Researcher: The target is a DUF1844 domain-containing protein from Actinomycetota, and the binder is a nanobody, numbered sequentially rather than by an antibody scheme.

Target sequence: MTDETSNGPANGFDDTQLDDTQLDDTQLDDTQLDEARAELDAARRRLAEVPVEVMVTNHVMGLYELAAIHLGAMPPDLRQAALAIDAVGCLVEGLGERLGPDAATLGEALQSIRLAFVQIKAAHAG

Starting nanobody: QVQLQESGGGLVQAGGSLRLSCAASGNNFGFTTVGWYRQAPGKEREFVAAINLLGRTEYADSVKGRFTISRDNAKNTVYLQMNSLKPEDTAVYYCASARNTYWGQGTQVTVSS

Predicted starting complex, target first:
Amino acid sequence: MTDETSNGPANGFDDTQLDDTQLDDTQLDDTQLDEARAELDAARRRLAEVPVEVMVTNHVMGLYELAAIHLGAMPPDLRQAALAIDAVGCLVEGLGERLGPDAATLGEALQSIRLAFVQIKAAHAG
Amino acid sequence: QVQLQESGGGLVQAGGSLRLSCAASGNNFGFTTVGWYRQAPGKEREFVAAINLLGRTEYADSVKGRFTISRDNAKNTVYLQMNSLKPEDTAVYYCASARNTYWGQGTQVTVSS
């Protein structure tokens, strides 16, 4: 049975009965929609409970790891590594002490991978 | 690129302790999030513990409260302190870095009953 009650009185029908035709995107029943909404609300609340500084530093770490993967490839993917390194640089240098107690560690990591990038680029520029 | 070397494995009685080390050499920019994994004979490799560059840690449920992961960035080394060892902890222990791109050769831990 198809549900089309969102169009309200114009259609005037209760379509809570599902026939044999299955249309997955349009035929979720009200219980499944309520459960999906509740799950999304719970996820949003969990994210809101994490300090933003922690989330930002996690993302910076993810970009750093992505840079390391591309820079360490055989052969190195210098184009991809450079973009990721520059993204880390924008966040670390732009936010500074707003990154909290991890700022110094992230700055040292950025300096280290920038140096590695220059050295690897020079070795592969031939 | 990054070369990882585990050490500290061996034979120990149940209830005992071991400390594993994972040391990086070569170009160490990939020594970022370091994870310990283990593989017992006939079983799939399983996650044990991880520590990221900022010192944040994660543990498998089976080892929480018994194992402690730590790192010394000045030495490019990550440690796994394993206490209250059980025969079920018997496995080859591997360290890995850069989202499991770099792996060590493994170190055997054997816990006798």

How does it sit?

Modeller: It lies across a mostly helical surface. In CDR1, Phe29 rests in a largely hydrophobic target patch, while Thr32 and Thr33 meet the target's Glu65. CDR2 sets Leu53 and Leu54 against target Met61, with Arg56 making polar contacts nearby. In CDR3, Arg99 forms a salt bridge with Glu65. Every structure and binding effect here is a computer prediction, not a measurement.

Researcher: Take that as the parent, meaning the best design so far. What about Ala98 to Leu and Thr101 to Gln?

Modeller: Both original residues only graze target Ile69. The pair is predicted to be beneficial and becomes the parent. Leu98 packs against target Glu65, Ala68 and Ile69, while Gln101 brushes Ile69 and Gly72. Leucine probably fills spare room, though neither substitution is tested alone.

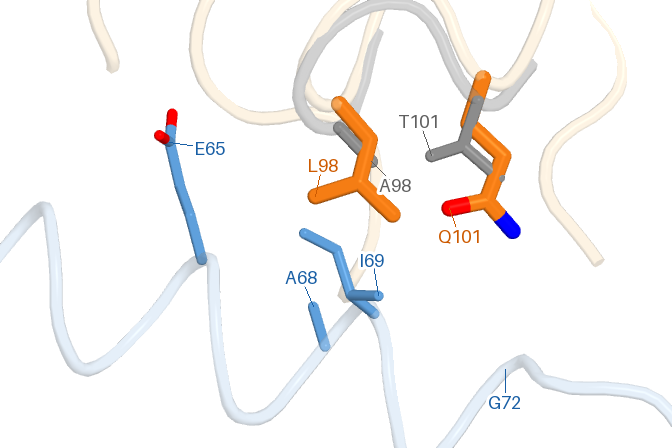
Ala98 to Leu and Thr101 to Gln (old side chains gray, new orange) beside target Glu65, Ala68, Ile69 and Gly72 (blue). The close-ups each come from a single predicted structure, whose polar contacts are dashed; the discussion ignores those that don't recur across predictions.

Researcher: And Phe29 to Ile with Leu98 to Gly?

Modeller: Phe29 covers target Ala68, Leu71, Gly72, Ile113, Ala116 and Ile120, and Leu98 lies over Ile69. This variant is predicted to be deleterious. Both replacements merely skim the target, suggesting that less hydrophobic surface is buried.

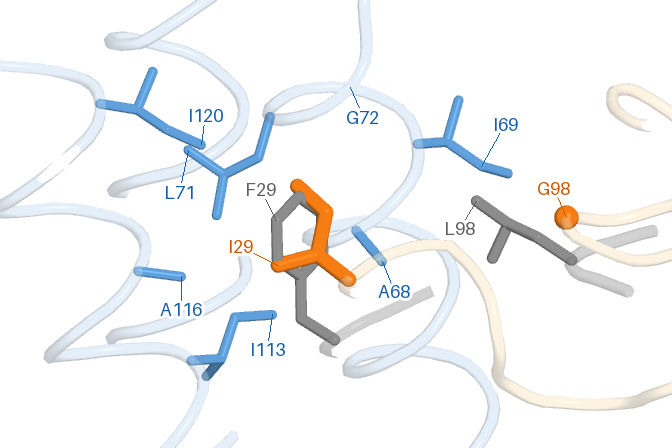
Phe29 to Ile and Leu98 to Gly, near target Ala68, Ile69 and Ile120.

Researcher: What of Phe29 to Leu with Thr33 to Lys?

Modeller: Phe29 fills that patch, and Thr33 hydrogen-bonds to target Glu65 through backbone and side chain. The change is predicted to be damaging. Leu29 hardly reaches target Ala68, and Lys33 keeps only the backbone bond, gaining no salt bridge. Either loss could matter.

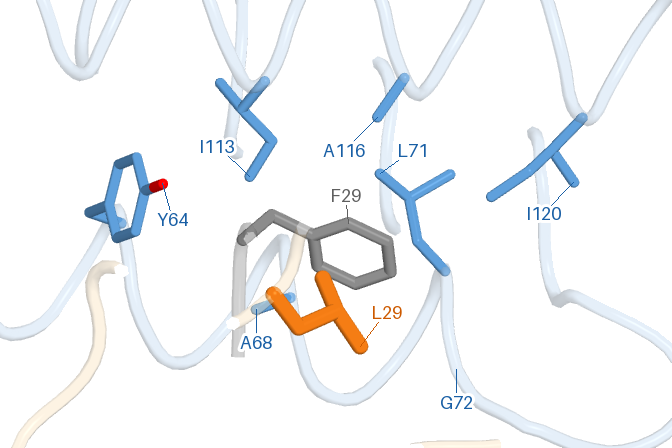
Phe29 to Leu, beside target Ala68, Leu71 and Ile113.

Researcher: Consider Leu53 to Thr, Arg99 to Leu and Gln101 to Leu.

Modeller: Leu53 touches target Met61, Arg99 pairs with Glu65, and Gln101 grazes Ile69 and Gly72. The combination is predicted to be severely damaging, with no reliable placement of the nanobody. Giving up a hydrophobic contact and a charge pair together may be responsible.

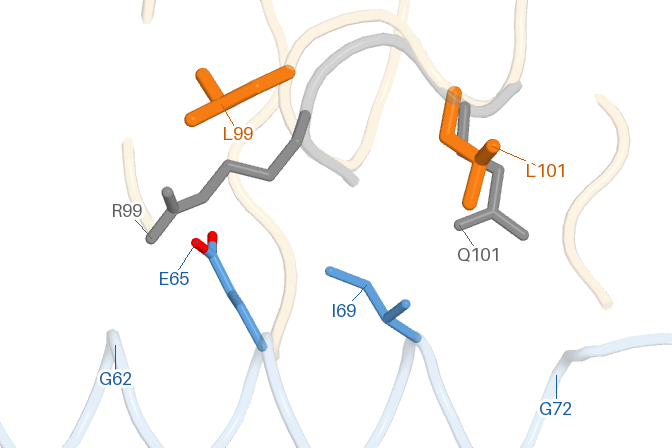
Arg99 to Leu and Gln101 to Leu, overlaid on the parent's pose near target Glu65 and Ile69.

Researcher: How about Phe29 to Val, Thr32 to Ala and Asn100 to Gly?

Modeller: Phe29 occupies its patch, Thr32 touches target Tyr64 and hydrogen-bonds to Glu65, and Asn100 has no lasting contact. This set is predicted to be advantageous and is carried forward. Val29 sits against target Tyr64, Ala68, Ser112 and Ile113, Ala32 keeps Tyr64, and Gly100 stays free. Binder Asn52 now reaches target Met61, and Leu53 reaches Thr105. Smaller side chains may let CDR2 settle closer, offsetting lost hydrogen bonds, but their effects cannot be separated.

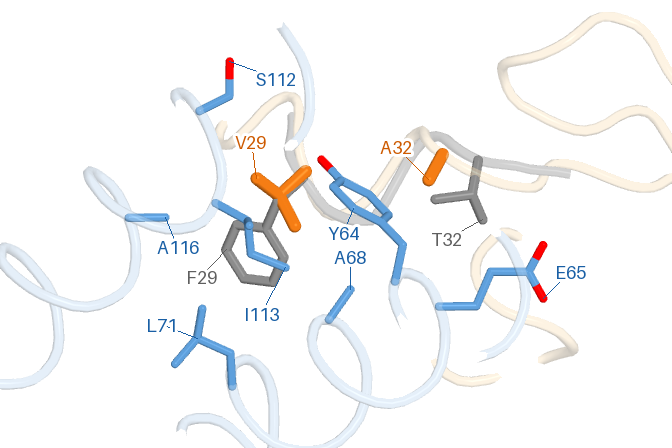
Phe29 to Val and Thr32 to Ala, beside target Tyr64, Ala68 and Ile113.

Researcher: What happens with Arg56 to Asp and Gln101 to Leu?

Modeller: Arg56 hydrogen-bonds to target Thr57 and Asn58 and forms a salt bridge with Asp102. In this parent, Gln101 bonds to target Ile69's backbone. Replacing both is predicted to be strongly deleterious. Asp56 only brushes Asn58, and Leu101 rests on Gly72 without a hydrogen bond. The target's Asp102 probably repels the new acid.

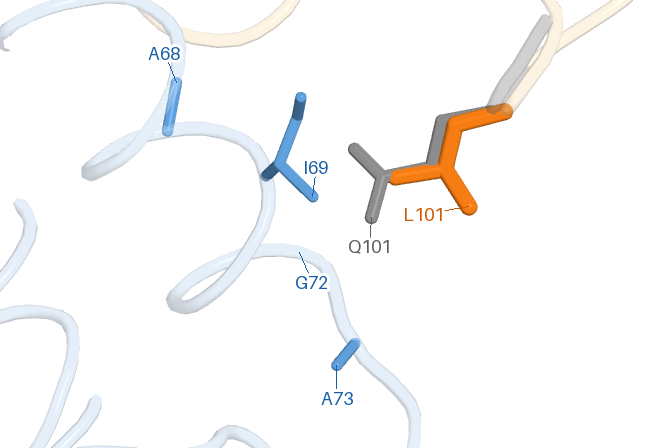
Gln101 to Leu, beside target Ile69 and Gly72.

Researcher: And Ala32 to Thr, Leu98 to Ala and Gln101 to Thr?

Modeller: Ala32 touches target Tyr64, while Leu98 and Gln101 both hold Ile69. Restoring the starting residues is predicted to be highly damaging. Thr32 still meets Tyr64, but Ala98 and Thr101 scarcely reach Ile69, suggesting that CDR3 needs the longer side chains.

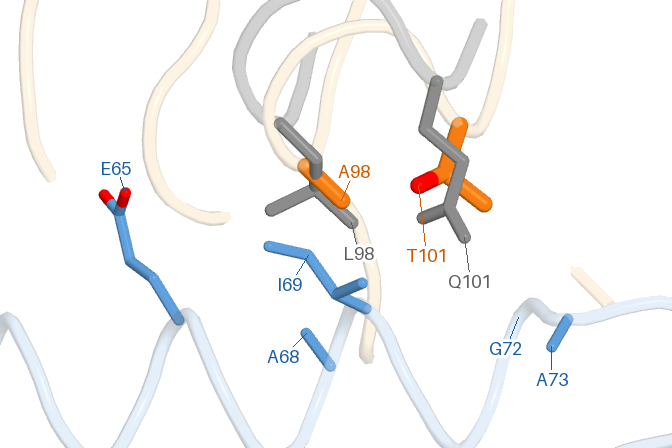
Gln101 to Thr and Leu98 to Ala, near target Ala68, Ile69 and Gly72.

Researcher: What about Arg56 to His with Tyr102 to Val?

Modeller: Arg56 links target Thr57, Asn58 and Asp102, while the binder's Tyr102 grazes Gly72. This is predicted to be strongly deleterious. Neither replacement holds a contact, and the nanobody shifts. Histidine, shorter and mostly uncharged, probably cannot sustain arginine's network.

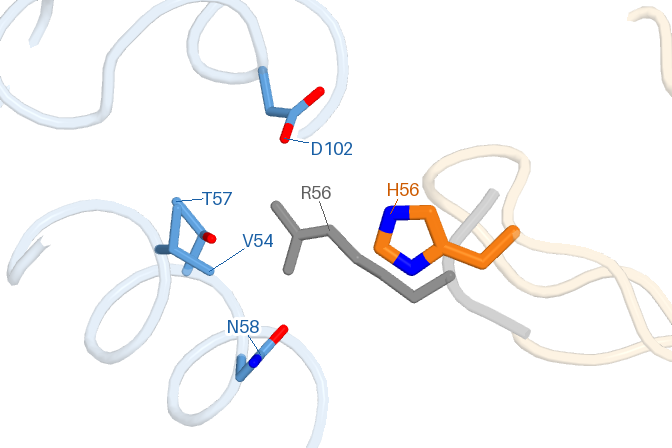
Arg56 to His, beside target Thr57, Asn58 and Asp102.

Researcher: Consider Val29 to Ile and Leu53 to Pro.

Modeller: Val29 lies by target Tyr64 and Ile113, and Leu53 by Met61 and Thr105. The pair is predicted to be severely damaging. No dependable pose emerges, so distortion of CDR2 by proline is only a possibility.

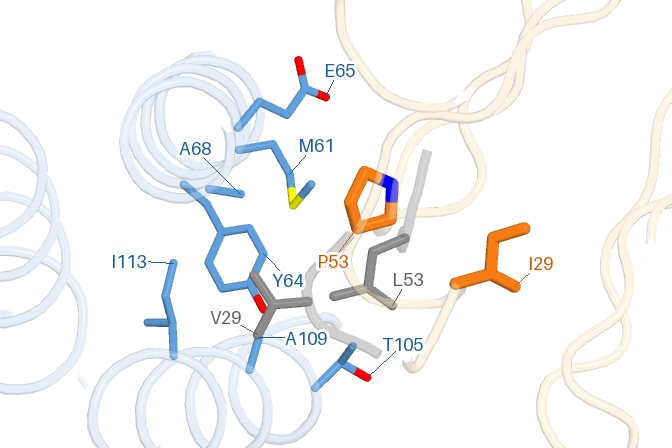
Leu53 to Pro and Val29 to Ile, overlaid on the parent's pose near target Met61 and Tyr64.

Researcher: How do Ala32 to Leu and Leu54 to Lys fare?

Modeller: Ala32 meets target Tyr64, and Leu54 nestles among Thr57, Met61, Asp102, Thr105 and Leu106. The variant is predicted to be highly deleterious, and its placement is uncertain. Leucine may crowd Tyr64, while lysine may bury a charge among partly hydrophobic neighbours.

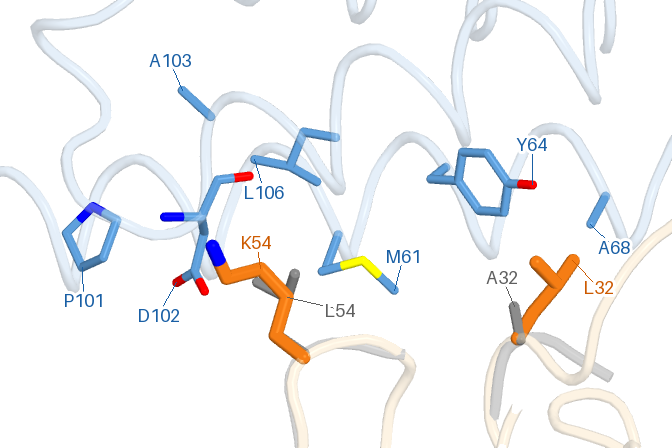
Leu54 to Lys and Ala32 to Leu, overlaid on the parent's pose near target Met61, Tyr64 and Leu106.

Researcher: And Val29 to Leu, Asn52 to Val and Leu98 to Met?

Modeller: Val29 and Leu98 both touch target Ala68, and Asn52 touches Met61. Changing all three is predicted to be severely damaging. Without a trustworthy pose, contacts cannot explain why.

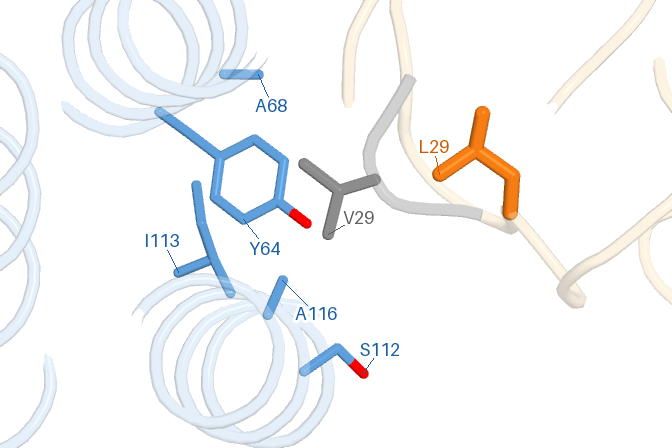
Val29 to Leu, overlaid on the parent's pose near target Tyr64, Ala68 and Ile113.

Researcher: What of Asn28 to Ser, Val29 to Gln and Leu53 to Val?

Modeller: Asn28 has no stable partner, Val29 contacts target Ala68 and Ile113, and Leu53 contacts Met61 and Thr105. The set is predicted to be strongly deleterious, leaving the binding mode unresolved. Polar glutamine may suit the hydrophobic patch poorly.

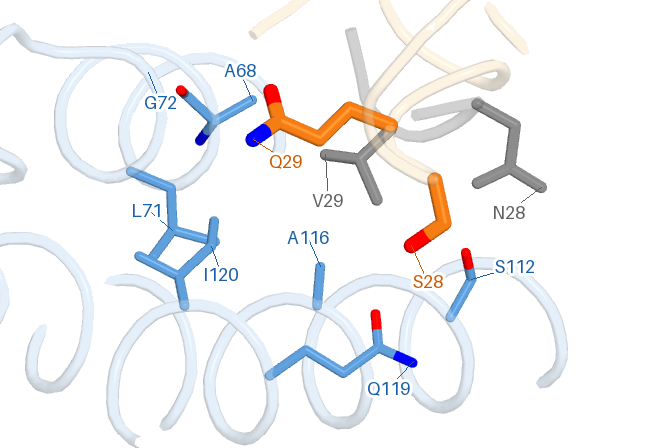
Val29 to Gln and Asn28 to Ser, near target Ala68, Ala116 and Ile120.

Researcher: How about Val29 to Phe with Thr33 to Arg?

Modeller: Val29 touches target Tyr64, Ala68, Ser112 and Ile113, and Thr33 hydrogen-bonds to Glu65. This variant is predicted to be beneficial and becomes the parent. Phe29 regains the patch out to target Leu71 and Ile120, and binder Tyr102 bonds to Gly72's backbone. Arg33 leans on Glu65 without a salt bridge. Broader hydrophobic coverage may help, although the substitutions are not isolated.

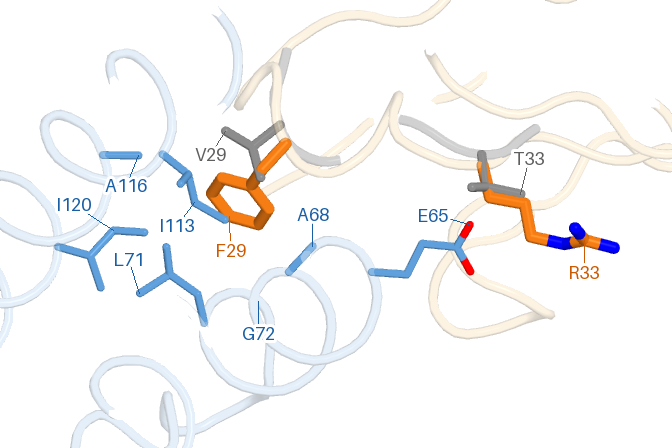
Val29 to Phe and Thr33 to Arg, beside target Glu65, Leu71 and Ile120.

Researcher: And Arg33 to Pro with Leu53 to Gly?

Modeller: Arg33 rests on target Glu65, and Leu53 on Met61 and Thr105. The result is predicted to be highly damaging, with no convincing docked arrangement. Proline restricts the backbone and glycine removes a side chain, so loop shape and packing may both suffer.

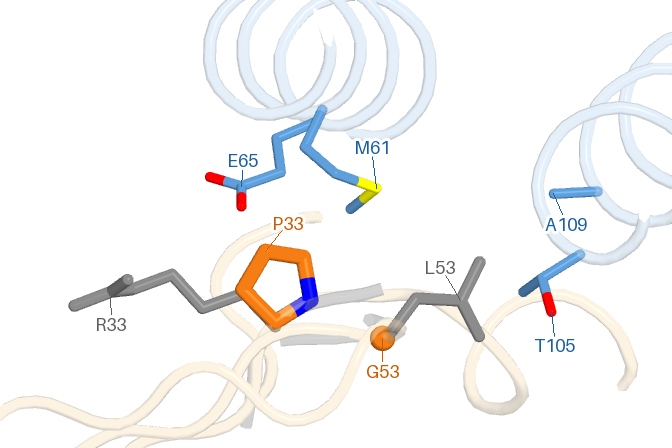
Leu53 to Gly and Arg33 to Pro, overlaid on the parent's pose near target Met61 and Glu65.

Researcher: Consider Phe29 to Trp, Leu53 to Arg and Arg56 to Lys.

Modeller: The parent's residues engage the target's hydrophobic patch, Met61 and Asp102, respectively. The combination is predicted to be strongly deleterious. Trp29 covers the patch and Arg53 hydrogen-bonds to target Tyr64, but Lys56 only skims Asn58. The salt bridges from binder positions 56 and 99 both disappear, probably outweighing the gains.

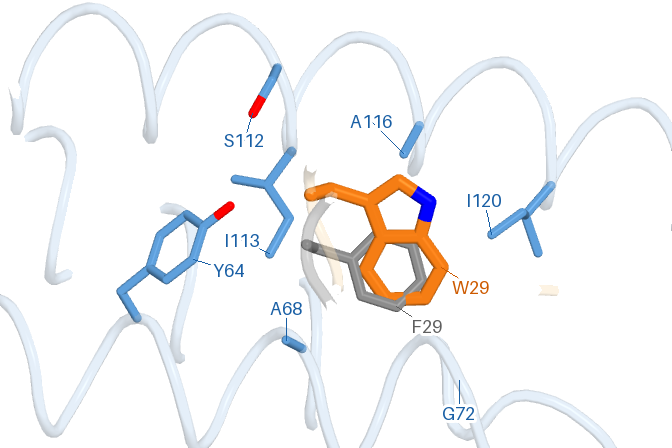
Phe29 to Trp, beside target Tyr64, Ile113 and Ile120.

Researcher: What about Leu54 to Ala and Arg56 to Leu?

Modeller: Leu54 packs around target Met61 and Leu106, beside Arg56's polar network. Substituting both is predicted to be severely damaging. The nanobody cannot be placed with confidence, plausibly because CDR2 loses hydrophobic bulk and charge pairing at once.

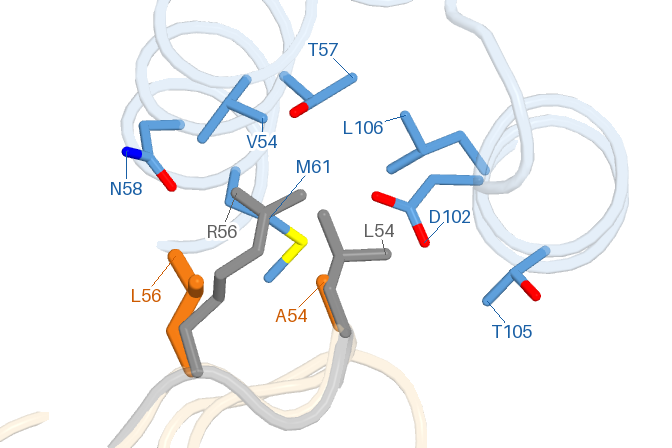
Leu54 to Ala and Arg56 to Leu, overlaid on the parent's pose near target Met61 and Asp102.

Researcher: And Leu53 to Ile, Arg56 to Asn and Tyr102 to Gly?

Modeller: Leu53 touches target Met61 and Thr105, Arg56 holds its network, and Tyr102 bonds to Gly72. This is predicted to be deleterious. Ile53 keeps the same partners, but Asn56 bonds only to target Asn58, and Gly102 loses contact. The missing polar interactions, including binder Arg99's salt bridge, are a likely cause.

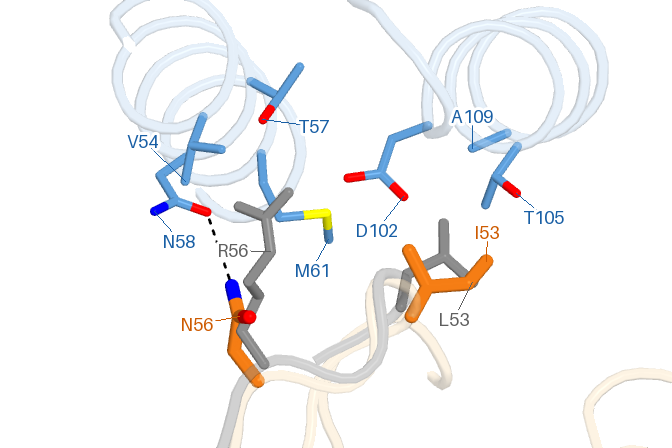
Leu53 to Ile and Arg56 to Asn, near target Asn58, Met61 and Asp102.

Researcher: What happens with Ala32 to His, Leu54 to Val and Leu98 to Met?

Modeller: Ala32 meets target Tyr64, Leu54 sits between Thr57 and Leu106, and Leu98 covers Ala68 and Ile69. The variant is predicted to be highly damaging. Met98 retains its partners, but His32 leaves Tyr64, Val54 misses Thr57, and binder Arg56 loses its bond to Thr57. Histidine may be too bulky and valine too short.

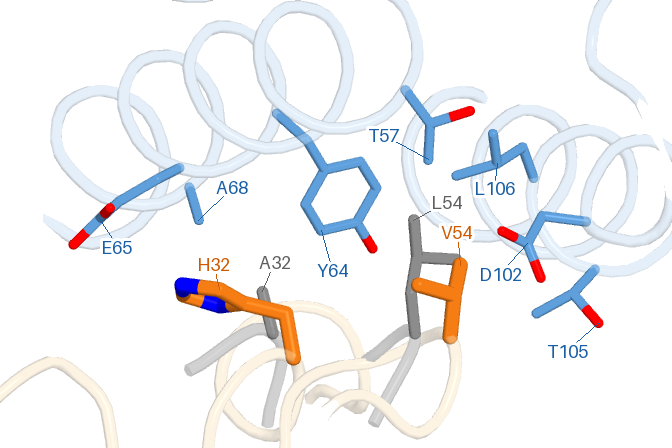
Leu54 to Val and Ala32 to His, near target Thr57, Tyr64 and Leu106.

Researcher: How about Leu53 to Phe with Leu98 to Val?

Modeller: Leu53 contacts target Met61 and Thr105, and Leu98 contacts Ala68 and Ile69. The pair is predicted to be deleterious. Phe53 adds target Tyr64, Leu106 and Ala109, while Val98 trades Ala68 for Glu65. These contacts do not explain the decline.

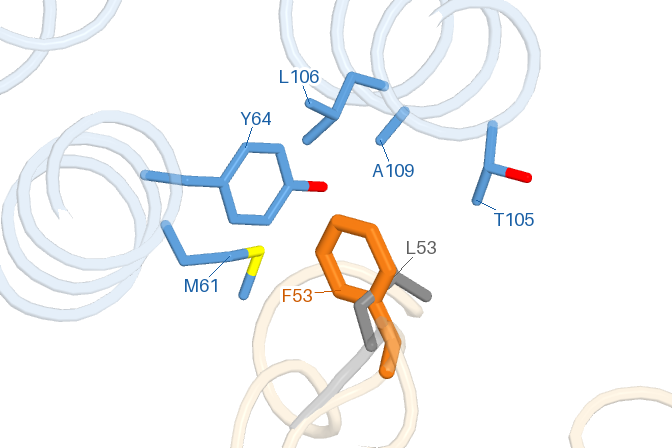
Leu53 to Phe, beside target Met61, Tyr64 and Thr105.

Researcher: Which design is best overall?

Modeller: The one carrying Thr32 to Ala, Thr33 to Arg, Ala98 to Leu, Asn100 to Gly and Thr101 to Gln, with Phe29 restored. Relative to the start, this combination is predicted to be strongly advantageous, and its interface is modelled with confidence.

Its sequence: QVQLQESGGGLVQAGGSLRLSCAASGNNFGFARVGWYRQAPGKEREFVAAINLLGRTEYADSVKGRFTISRDNAKNTVYLQMNSLKPEDTAVYYCASLRGQYWGQGTQVTVSS

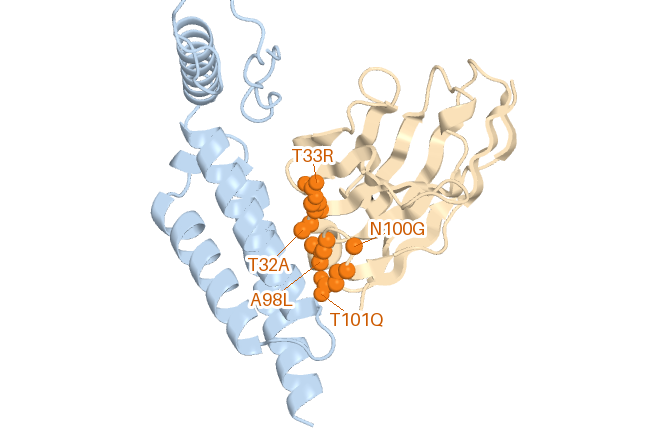
The final complex, with the target pale blue, the binder pale orange and side chains that differ from the start as orange spheres.

Researcher: What does this target want from a binder?

Modeller: The predictions favor hydrophobic packing flanked by polar anchors, though every variant combines substitutions, so individual preferences are inferred. Binder position 29 suits phenylalanine against target Ala68, Leu71, Ile113 and Ile120, with valine workable in one combination. In CDR2, they favor Leu53 and Leu54 around target Met61, and Arg56 reaching Thr57, Asn58 and Asp102. A small Ala32 fits beside target Tyr64, while Arg33 and Arg99 engage Glu65. Leu98 covers target Ala68 and Ile69, and Gln101 and Tyr102 hydrogen-bond to the nearby target backbone.

The predictions argue against replacing binder Arg56, even with lysine, shortening the leucines at 53, 54 or 98, putting bulk at 32 or charge at 54, and introducing proline at 33 or 53. Larger aromatics at 29 or 53 add contacts, but neither variant carrying one improves predicted binding.